# Side-chain swaps in a nanobody against an Asp23/Gls24 family protein

The surface this nanobody covers runs along a helix near the target's N-terminus, taking in an acidic loop on one side and part of a later helix on the other. The target is an Asp23/Gls24 family envelope stress response protein from Mycoplasmatota. Nothing here was measured: the structures and the effects on binding are all computational predictions.

Target: MNEKKSFVLDLFIDAIKTSPGIKEIIGLEENYDKDKKEDKLNVEYINNAWDLSVSLIILKNANCKDILNSISSLLNYRFKQEKLKLGKINIYIEGISND

Starting nanobody: QVQLVESGGGLVQAGDSLRLSCAASGRNVSRANYGWFRQALGKEREFVAVISWYLDSTYYTDSVKGRFTISRDNAKNTVYLQMNSLKPEDTAVYYCARLGFGLLYWRRLEEGVEYWGQGTQVTVSS

Folding the sequences together gives this model.
Amino acid sequence: MNEKKSFVLDLFIDAIKTSPGIKEIIGLEENYDKDKKEDKLNVEYINNAWDLSVSLIILKNANCKDILNSISSLLNYRFKQEKLKLGKINIYIEGISND
Amino acid sequence: QVQLVESGGGLVQAGDSLRLSCAASGRNVSRANYGWFRQALGKEREFVAVISWYLDSTYYTDSVKGRFTISRDNAKNTVYLQMNSLKPEDTAVYYCARLGFGLLYWRRLEEGVEYWGQGTQVTVSS
């Protein structure tokens, strides 16, 4: 089901990019450690639902709770539109940008 | 700066095959979605095919399914469109495009294009 994984990942990235306060999505940039991409940005179909995981760098003045609520709300809405079951959403804040 | 350079267009006869190439350069060239669009004379530009960076998943417009194949070679940063069993209806200018994320979800593929190539003419005579 590589087509569905690509679709779900694309939908996840779009939801994250729509949320204000995010500096960087770790694992999306071309960088040196290709093998750690799966640990930092991942979608998996488990128990008839999609589990999503991402690591982020956020802006200094961003509210973590607002970011999580925004992403979660948007994903719930869009998954319902596409008749997909949303499972766990794991969002890790790996750092804060002083810029 | 992102650049897309198409090649491989030309004049062919119905039933022939043709392979288009798109050389891509710029930031995050291997971590991007790419597609082919086409515009026939007097018509709106339309989606042909897309390949995602994630698992190289592909999607095609119905009129080309089974005849056209999109692929990519990340070592050469090149995207290909193999066009088999060409028909006069395939006559168009073909554009390579680099697409943003969310494109597969929204189905308004042209609206998600971040960068366009200059286009290459494909003409199929009967």

Numbering is sequential along each chain, with no antibody scheme. At the outset, the binder's CDR1 meets target E29 and E30, CDR2 covers the stretch from N2 to L9, and CDR3 lies across D10 and its hydrophobic neighbours. Each variant is built on, and compared with, the best design so far, which I call the template.

## Y59F and G100Y

Y59F and G100Y, applied together, yield a looser predicted binder. In the template, Y59 rests against target E3 and hydrogen-bonds to its backbone, while G100 has no steady partner. Phenylalanine lacks the hydroxyl, and tyrosine adds bulk to CDR3. Either could matter, but the variant has no reliable pose to inspect.

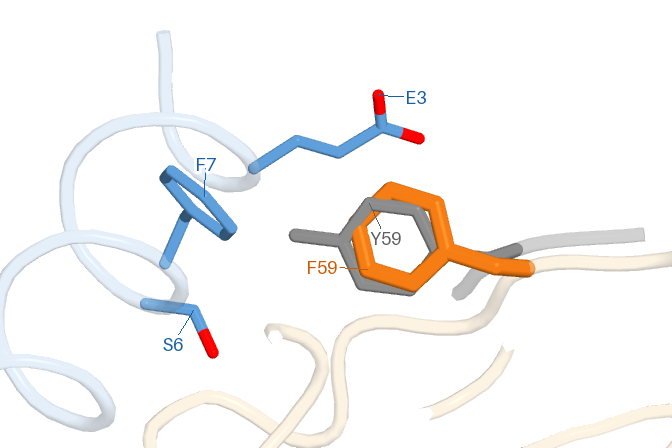
Y59F beside target E3, S6 and F7, with the old side chain gray, the new one orange and target residues blue. Throughout, dashed lines are the polar contacts of just the one model drawn; only those that persist from model to model count as bonds in the text.

## L55I and Y59R

Were the binder to take on L55I and Y59R, the predicted result would be a loss of binding. L55 normally lies against target N2 and K5. Isoleucine branches closer to the backbone, and arginine replaces the ring that meets E3. Arginine might seem a good partner for that glutamate, yet no convincing complex emerges.

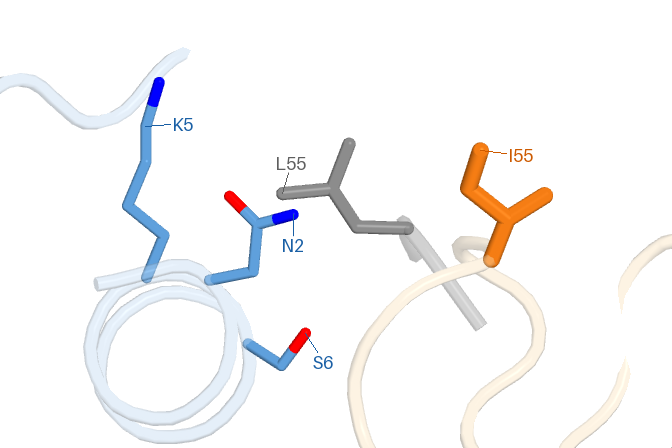
L55I near target N2, K5 and S6, with the variant laid onto the template's pose.

## R27N and Y59H

As for R27N with Y59H, the binder ends up binding worse in the model. Asparagine cannot reproduce R27's salt bridge to target E29, and histidine has less reach than tyrosine toward the E3 backbone. The docking becomes uncertain, and the two effects cannot be separated.

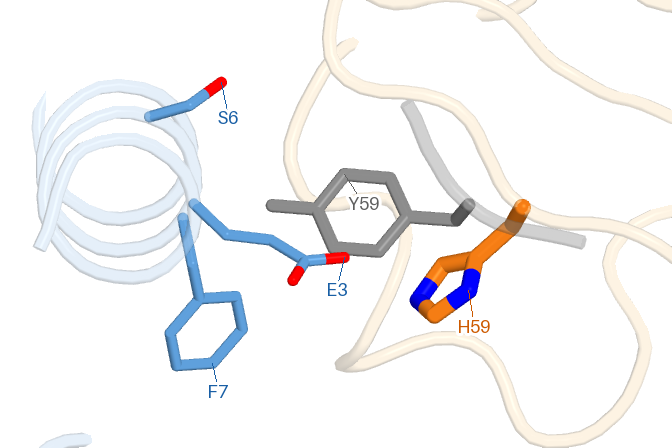
Y59H near target E3, S6 and F7.

## F101L

Given F101L, the variant is expected to fall short of the template. The binder's F101 sits against target I13 and L28, and with leucine the model finds no dependable placement. Since this is a lone swap, I infer that hydrophobicity alone is insufficient and the patch prefers a broad, flat ring.

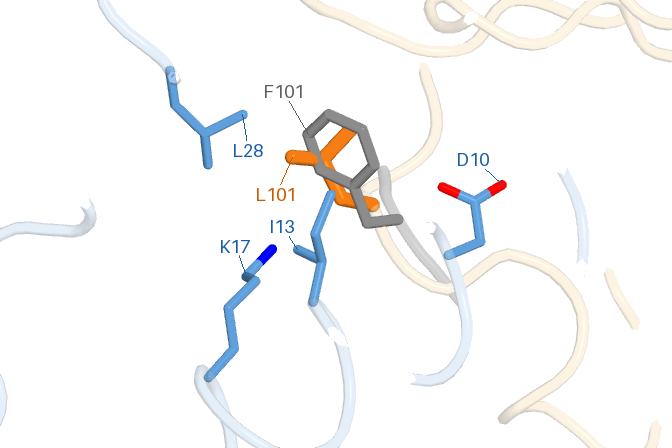
F101L among target D10, I13, K17 and L28.

## S52G and F101I

Applying S52G and F101I gives weaker predicted binding, with the pose unresolved. Glycine removes S52's hydrogen bond to target S6, and isoleucine again puts an aliphatic group where the ring met I13 and L28. That fits the leucine result, though S52G may contribute.

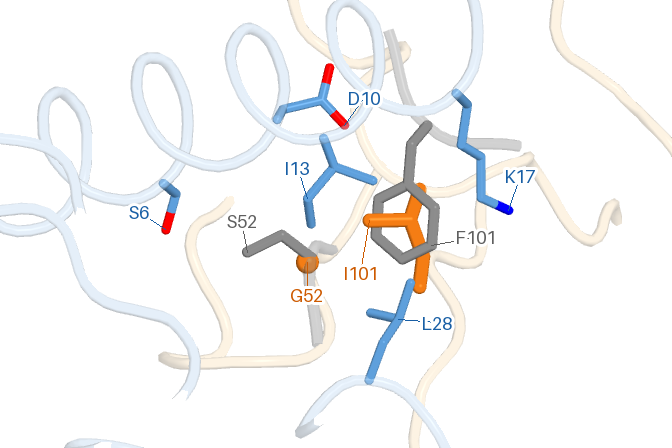
F101I and S52G, laid onto the template's pose, with target S6, D10, I13, K17 and L28.

## N28Y and L103M

With N28Y and L103M, we would expect essentially no change in binding. Like the asparagine, Y28 hydrogen-bonds to target E29 and, through its own backbone, to E30, although its packing moves from E30 to E29 and the bond to E30's backbone goes. M103 keeps the main-chain bond to target D10, which needs no particular side chain. Elsewhere, binder R31 trades packing with E30 for L28, and F101 reaches D14. The changes seem to balance, and the template stays.

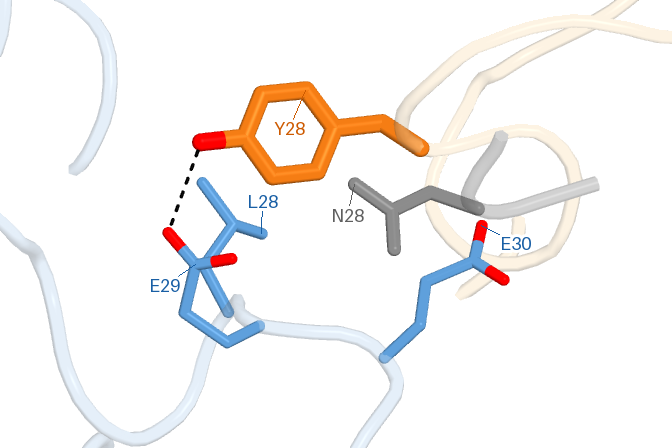
N28Y beside target L28, E29 and E30.

## R27P and F101G

Carrying R27P and F101G, the binder ends up with poorer predicted binding. Proline gives up the salt bridge to target E29 and constrains CDR1, while glycine leaves nothing to cover I13 and L28. Either loss could explain why no trustworthy pose is found.

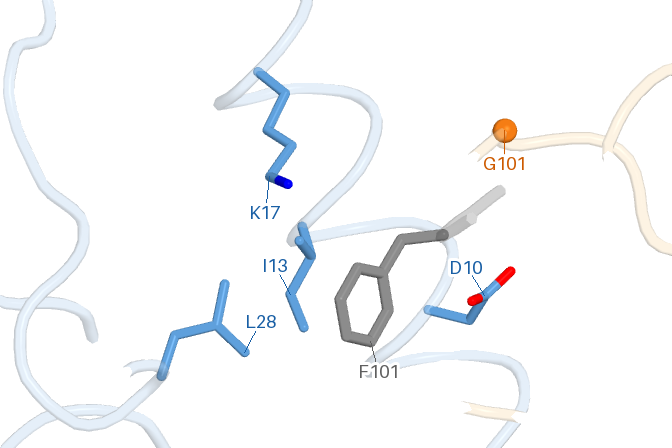
F101G, laid onto the template's pose, near target D10, I13, K17 and L28.

## L55P and Y105V

Given L55P and Y105V, the variant should bind less well than the template, according to the model. Y105 spans both target helices, contacting F7, L11, R78 and E82 and hydrogen-bonding to Q81. Valine is probably too short for that, and proline may distort CDR2 beside N2 and K5. Without a settled pose, both remain suspects.

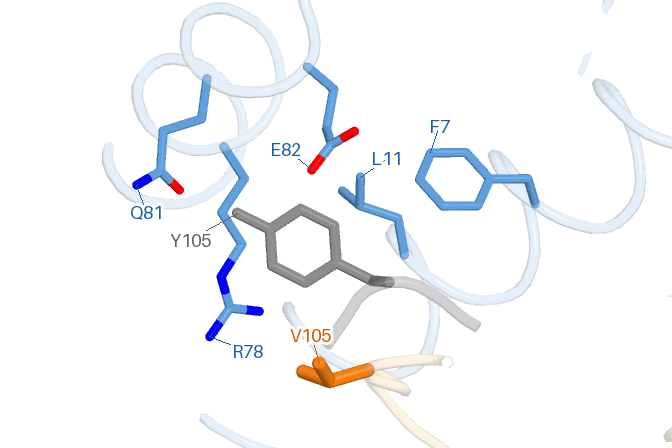
Y105V, laid onto the template's pose, with target F7, L11, R78, Q81 and E82.

## S57Y and W106Q

S57Y and W106Q together yield a looser binder in the calculation, and no clear docking. The small S57 tucks against target E3 and hydrogen-bonds to S6 and the N2 backbone, so tyrosine may crowd it out of place. W106 only grazes D14 and R78, but it could be supporting CDR3 from within.

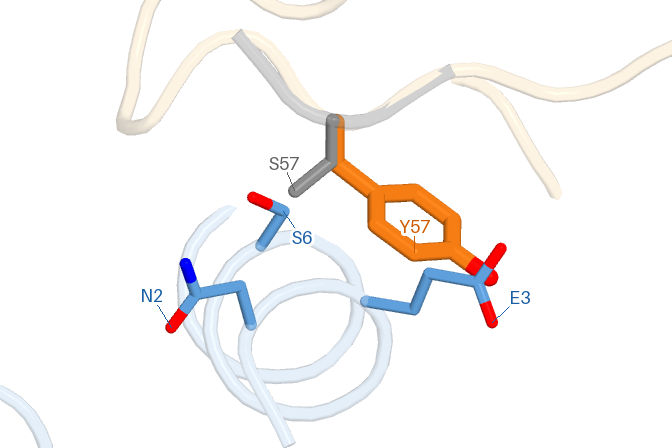
S57Y, laid onto the template's pose, near target N2, E3 and S6.

## S57K and G102L

Were the binder to adopt S57K and G102L, binding would be expected to weaken. Lysine is another long replacement for the serine beside target N2, E3 and S6. G102 bonds to target D10 through its backbone, a close approach that leucine might obstruct. The model cannot place this variant securely, so both ideas are conjecture.

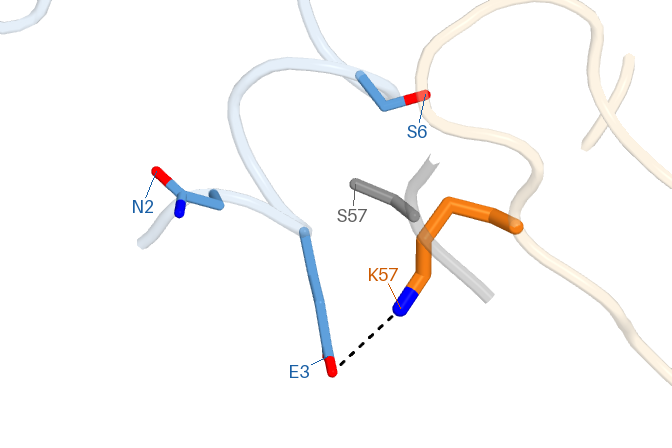
S57K near target N2, E3 and S6.

## Y54L

As for Y54L, the binder ends up worse off in predicted binding. Y54 lies across target K5, S6 and L9, with a backbone hydrogen bond to S6. Leucine could in principle keep that bond, yet the pose becomes doubtful, which points to the tyrosine side chain as the important part.

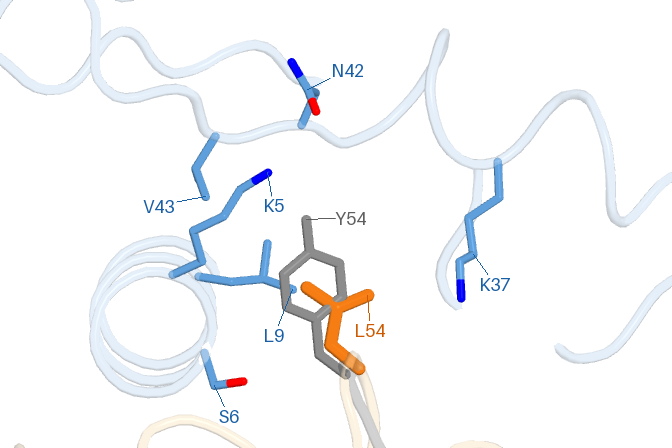
Y54L, laid onto the template's pose, with target K5, S6, L9, K37, N42 and V43.

## S52K

Given S52K, the variant is expected to surpass the template by a wide margin. The serine hydrogen-bonded to target S6, whereas lysine reaches a helical turn further and forms a salt bridge with D10. Binder F101 also gains a backbone bond to K17. Against that, Y54 and S57 lose their hydrogen bonds to S6, and R31 its packing with E30. Pairing a charge with D10 apparently outweighs these losses. S52K is carried forward in the new template.

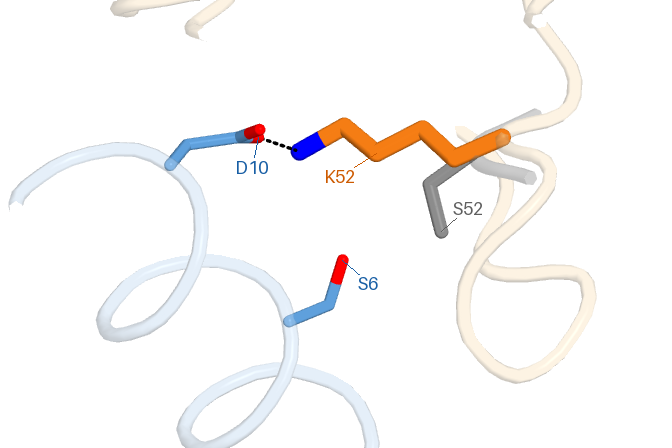
S52K with target S6 and D10.

## L55G

L55G, applied to this template, yields a far looser predicted binder with no credible pose. Glycine removes the side chain that met target N2 and K5 and makes CDR2 more flexible. The position seems to need something that engages the start of the helix.

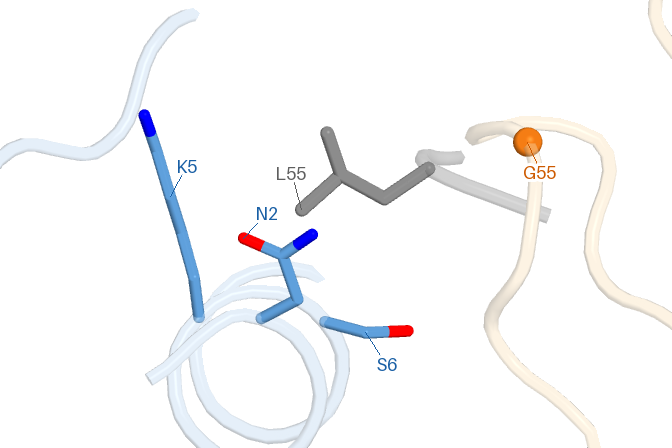
L55G, laid onto the template's pose, near target N2, K5 and S6.

## Y54V

Were the binder to take on Y54V, the result would be a large predicted loss of binding. In this template Y54 touches target V43 as well as K5, S6 and L9. Valine is probably too short to span helix and strand, and the docking is again indeterminate. As with leucine, an aliphatic group seems a poor substitute.

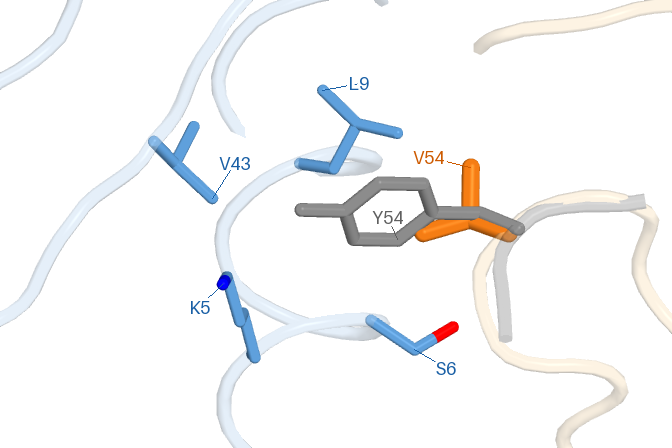
Y54V, laid onto the template's pose, with target K5, S6, L9 and V43.

## N28T and L55D

As for N28T with L55D, the binder ends up binding far better in the model. N28 lay against target E30 and bonded to its backbone; T28 hydrogen-bonds to E30 through both side chain and main chain. Where leucine only touched N2 and K5, D55 hydrogen-bonds to the backbone of K5 and S6 and to the S6 side chain, and nestles against S6. This resembles helix capping, in which a carboxylate satisfies the exposed amides at a helix's N-terminal end.

Nearby, binder K52 now leans on S6, while Y54 leaves S6 and gains hydrogen bonds to target N42 and the V43 backbone. The cap is an attractive explanation, but neither swap is tested alone. Both join S52K in the template.

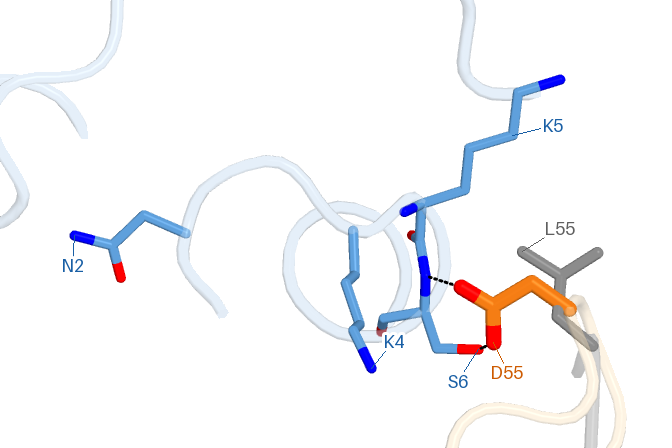
L55D with target N2, K4, K5 and S6.

## T28A and G102A

Given T28A and G102A, the variant is expected to fall far short of the template. A28 keeps the backbone bond to target E30 but loses the one made by the hydroxyl. A102 merely brushes D10 and D14, without glycine's backbone bond to D10, so even a methyl may be too much there. Binder Y54 also lets go of N42 and V43 and returns to S6. Either swap could be responsible.

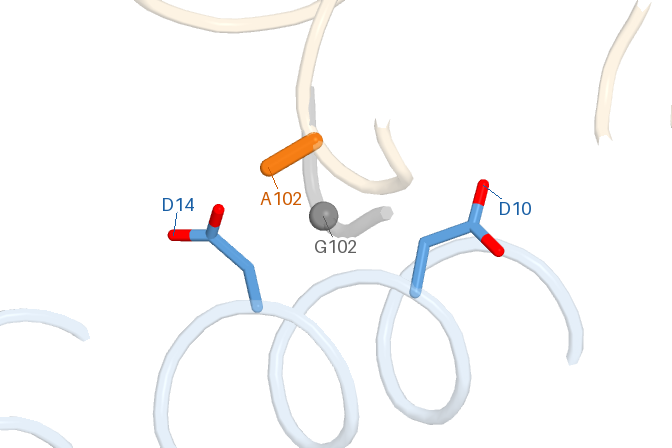
G102A near target D10 and D14, with the template laid onto the variant's pose.

## Y59I

Y59I yields a much looser predicted binder. By now Y59 only skims target K4, and isoleucine makes no lasting contact, so the direct contacts do not explain the size of the effect. The whole pose shifts: binder Y54 gives up N42 and V43 for a hydrogen bond to K5, and K52 gains one to S6. The tyrosine may help position CDR2, which would fit the earlier paired swaps at this site.

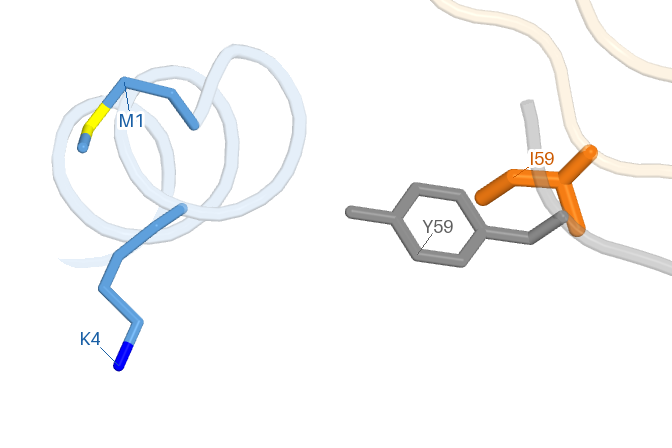
Y59I near target M1 and K4.

## R27S

With R27S, the modelled result would be a severe loss of binding. In this template R27 lies against target E30, and with serine no firm pose is found. A long, positive side chain probably suits this acidic loop, consistent with the variants carrying asparagine and proline here.

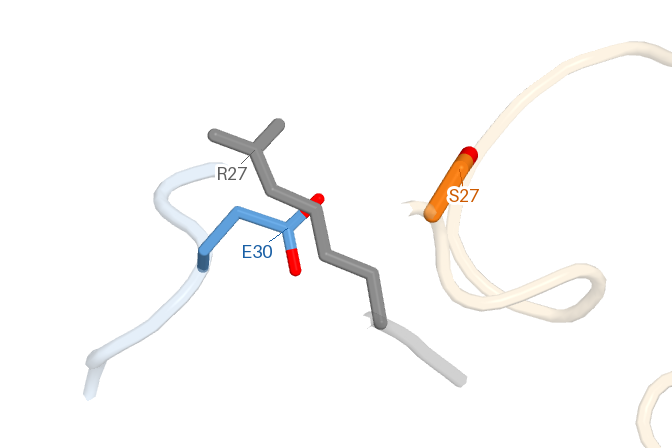
R27S beside target E30.

## T28G

As for T28G, the binder ends up with far weaker predicted binding. Both of threonine's modes of bonding to target E30 vanish, leaving glycine in only glancing contact with E29 and E30. Further off, binder Y54 loses its packing with V43, L104 its packing with D10, and D55 its main-chain bond to S6. A firm CDR1 anchor may help seat the other loops.

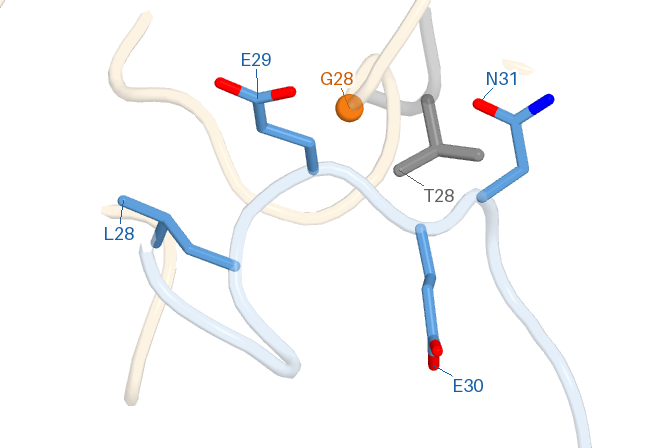
T28G near target L28, E29, E30 and N31, with the template laid onto the variant's pose.

## The resulting design

The best design carries N28T, S52K and L55D. It is predicted to bind far better than the starting nanobody, although its modelled interface is only moderately confident.

Final nanobody: QVQLVESGGGLVQAGDSLRLSCAASGRTVSRANYGWFRQALGKEREFVAVIKWYDDSTYYTDSVKGRFTISRDNAKNTVYLQMNSLKPEDTAVYYCARLGFGLLYWRRLEEGVEYWGQGTQVTVSS

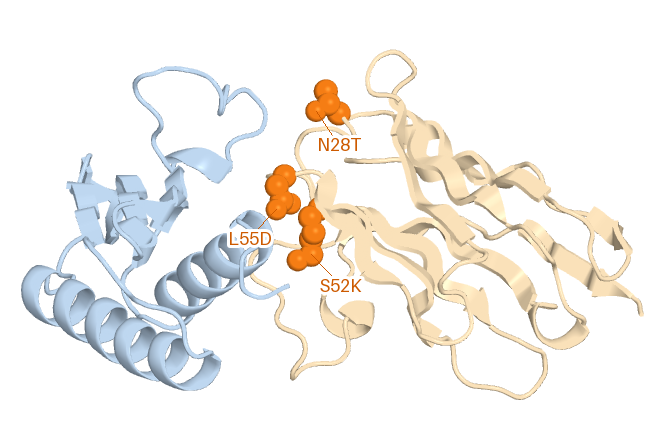
The whole final complex, with the target pale blue, the binder pale orange and the side chains that differ from the start as orange spheres.

## What this target wants from a binder

Along the target's first helix, the predictions favor complementary charge. The clearest case is lysine at binder position 52, paired with target D10. Aspartate at 55, bonded to the helix's start at K5 and S6, is favored in company with threonine at 28.

At the acidic loop, they favor arginine at 27 and a hydrogen-bonding side chain at 28. Binder R31 and R98 also engage target E30 in the final model, though neither is varied.

Aromatic rings are preferred on the hydrophobic patches: binder Y54 between target K5, L9 and V43, and F101 over I13 and L28. Y59 is worth keeping despite its slight contact. Paired swaps give weaker support for keeping Y105 against target F7 and E82, a small residue at 57, and glycine at 102 beside D10.

The predictions argue against aliphatic replacements for these rings, against glycine at 28 or 55, against shortening R27, and, more tentatively, against adding bulk where CDR3's backbone approaches D10.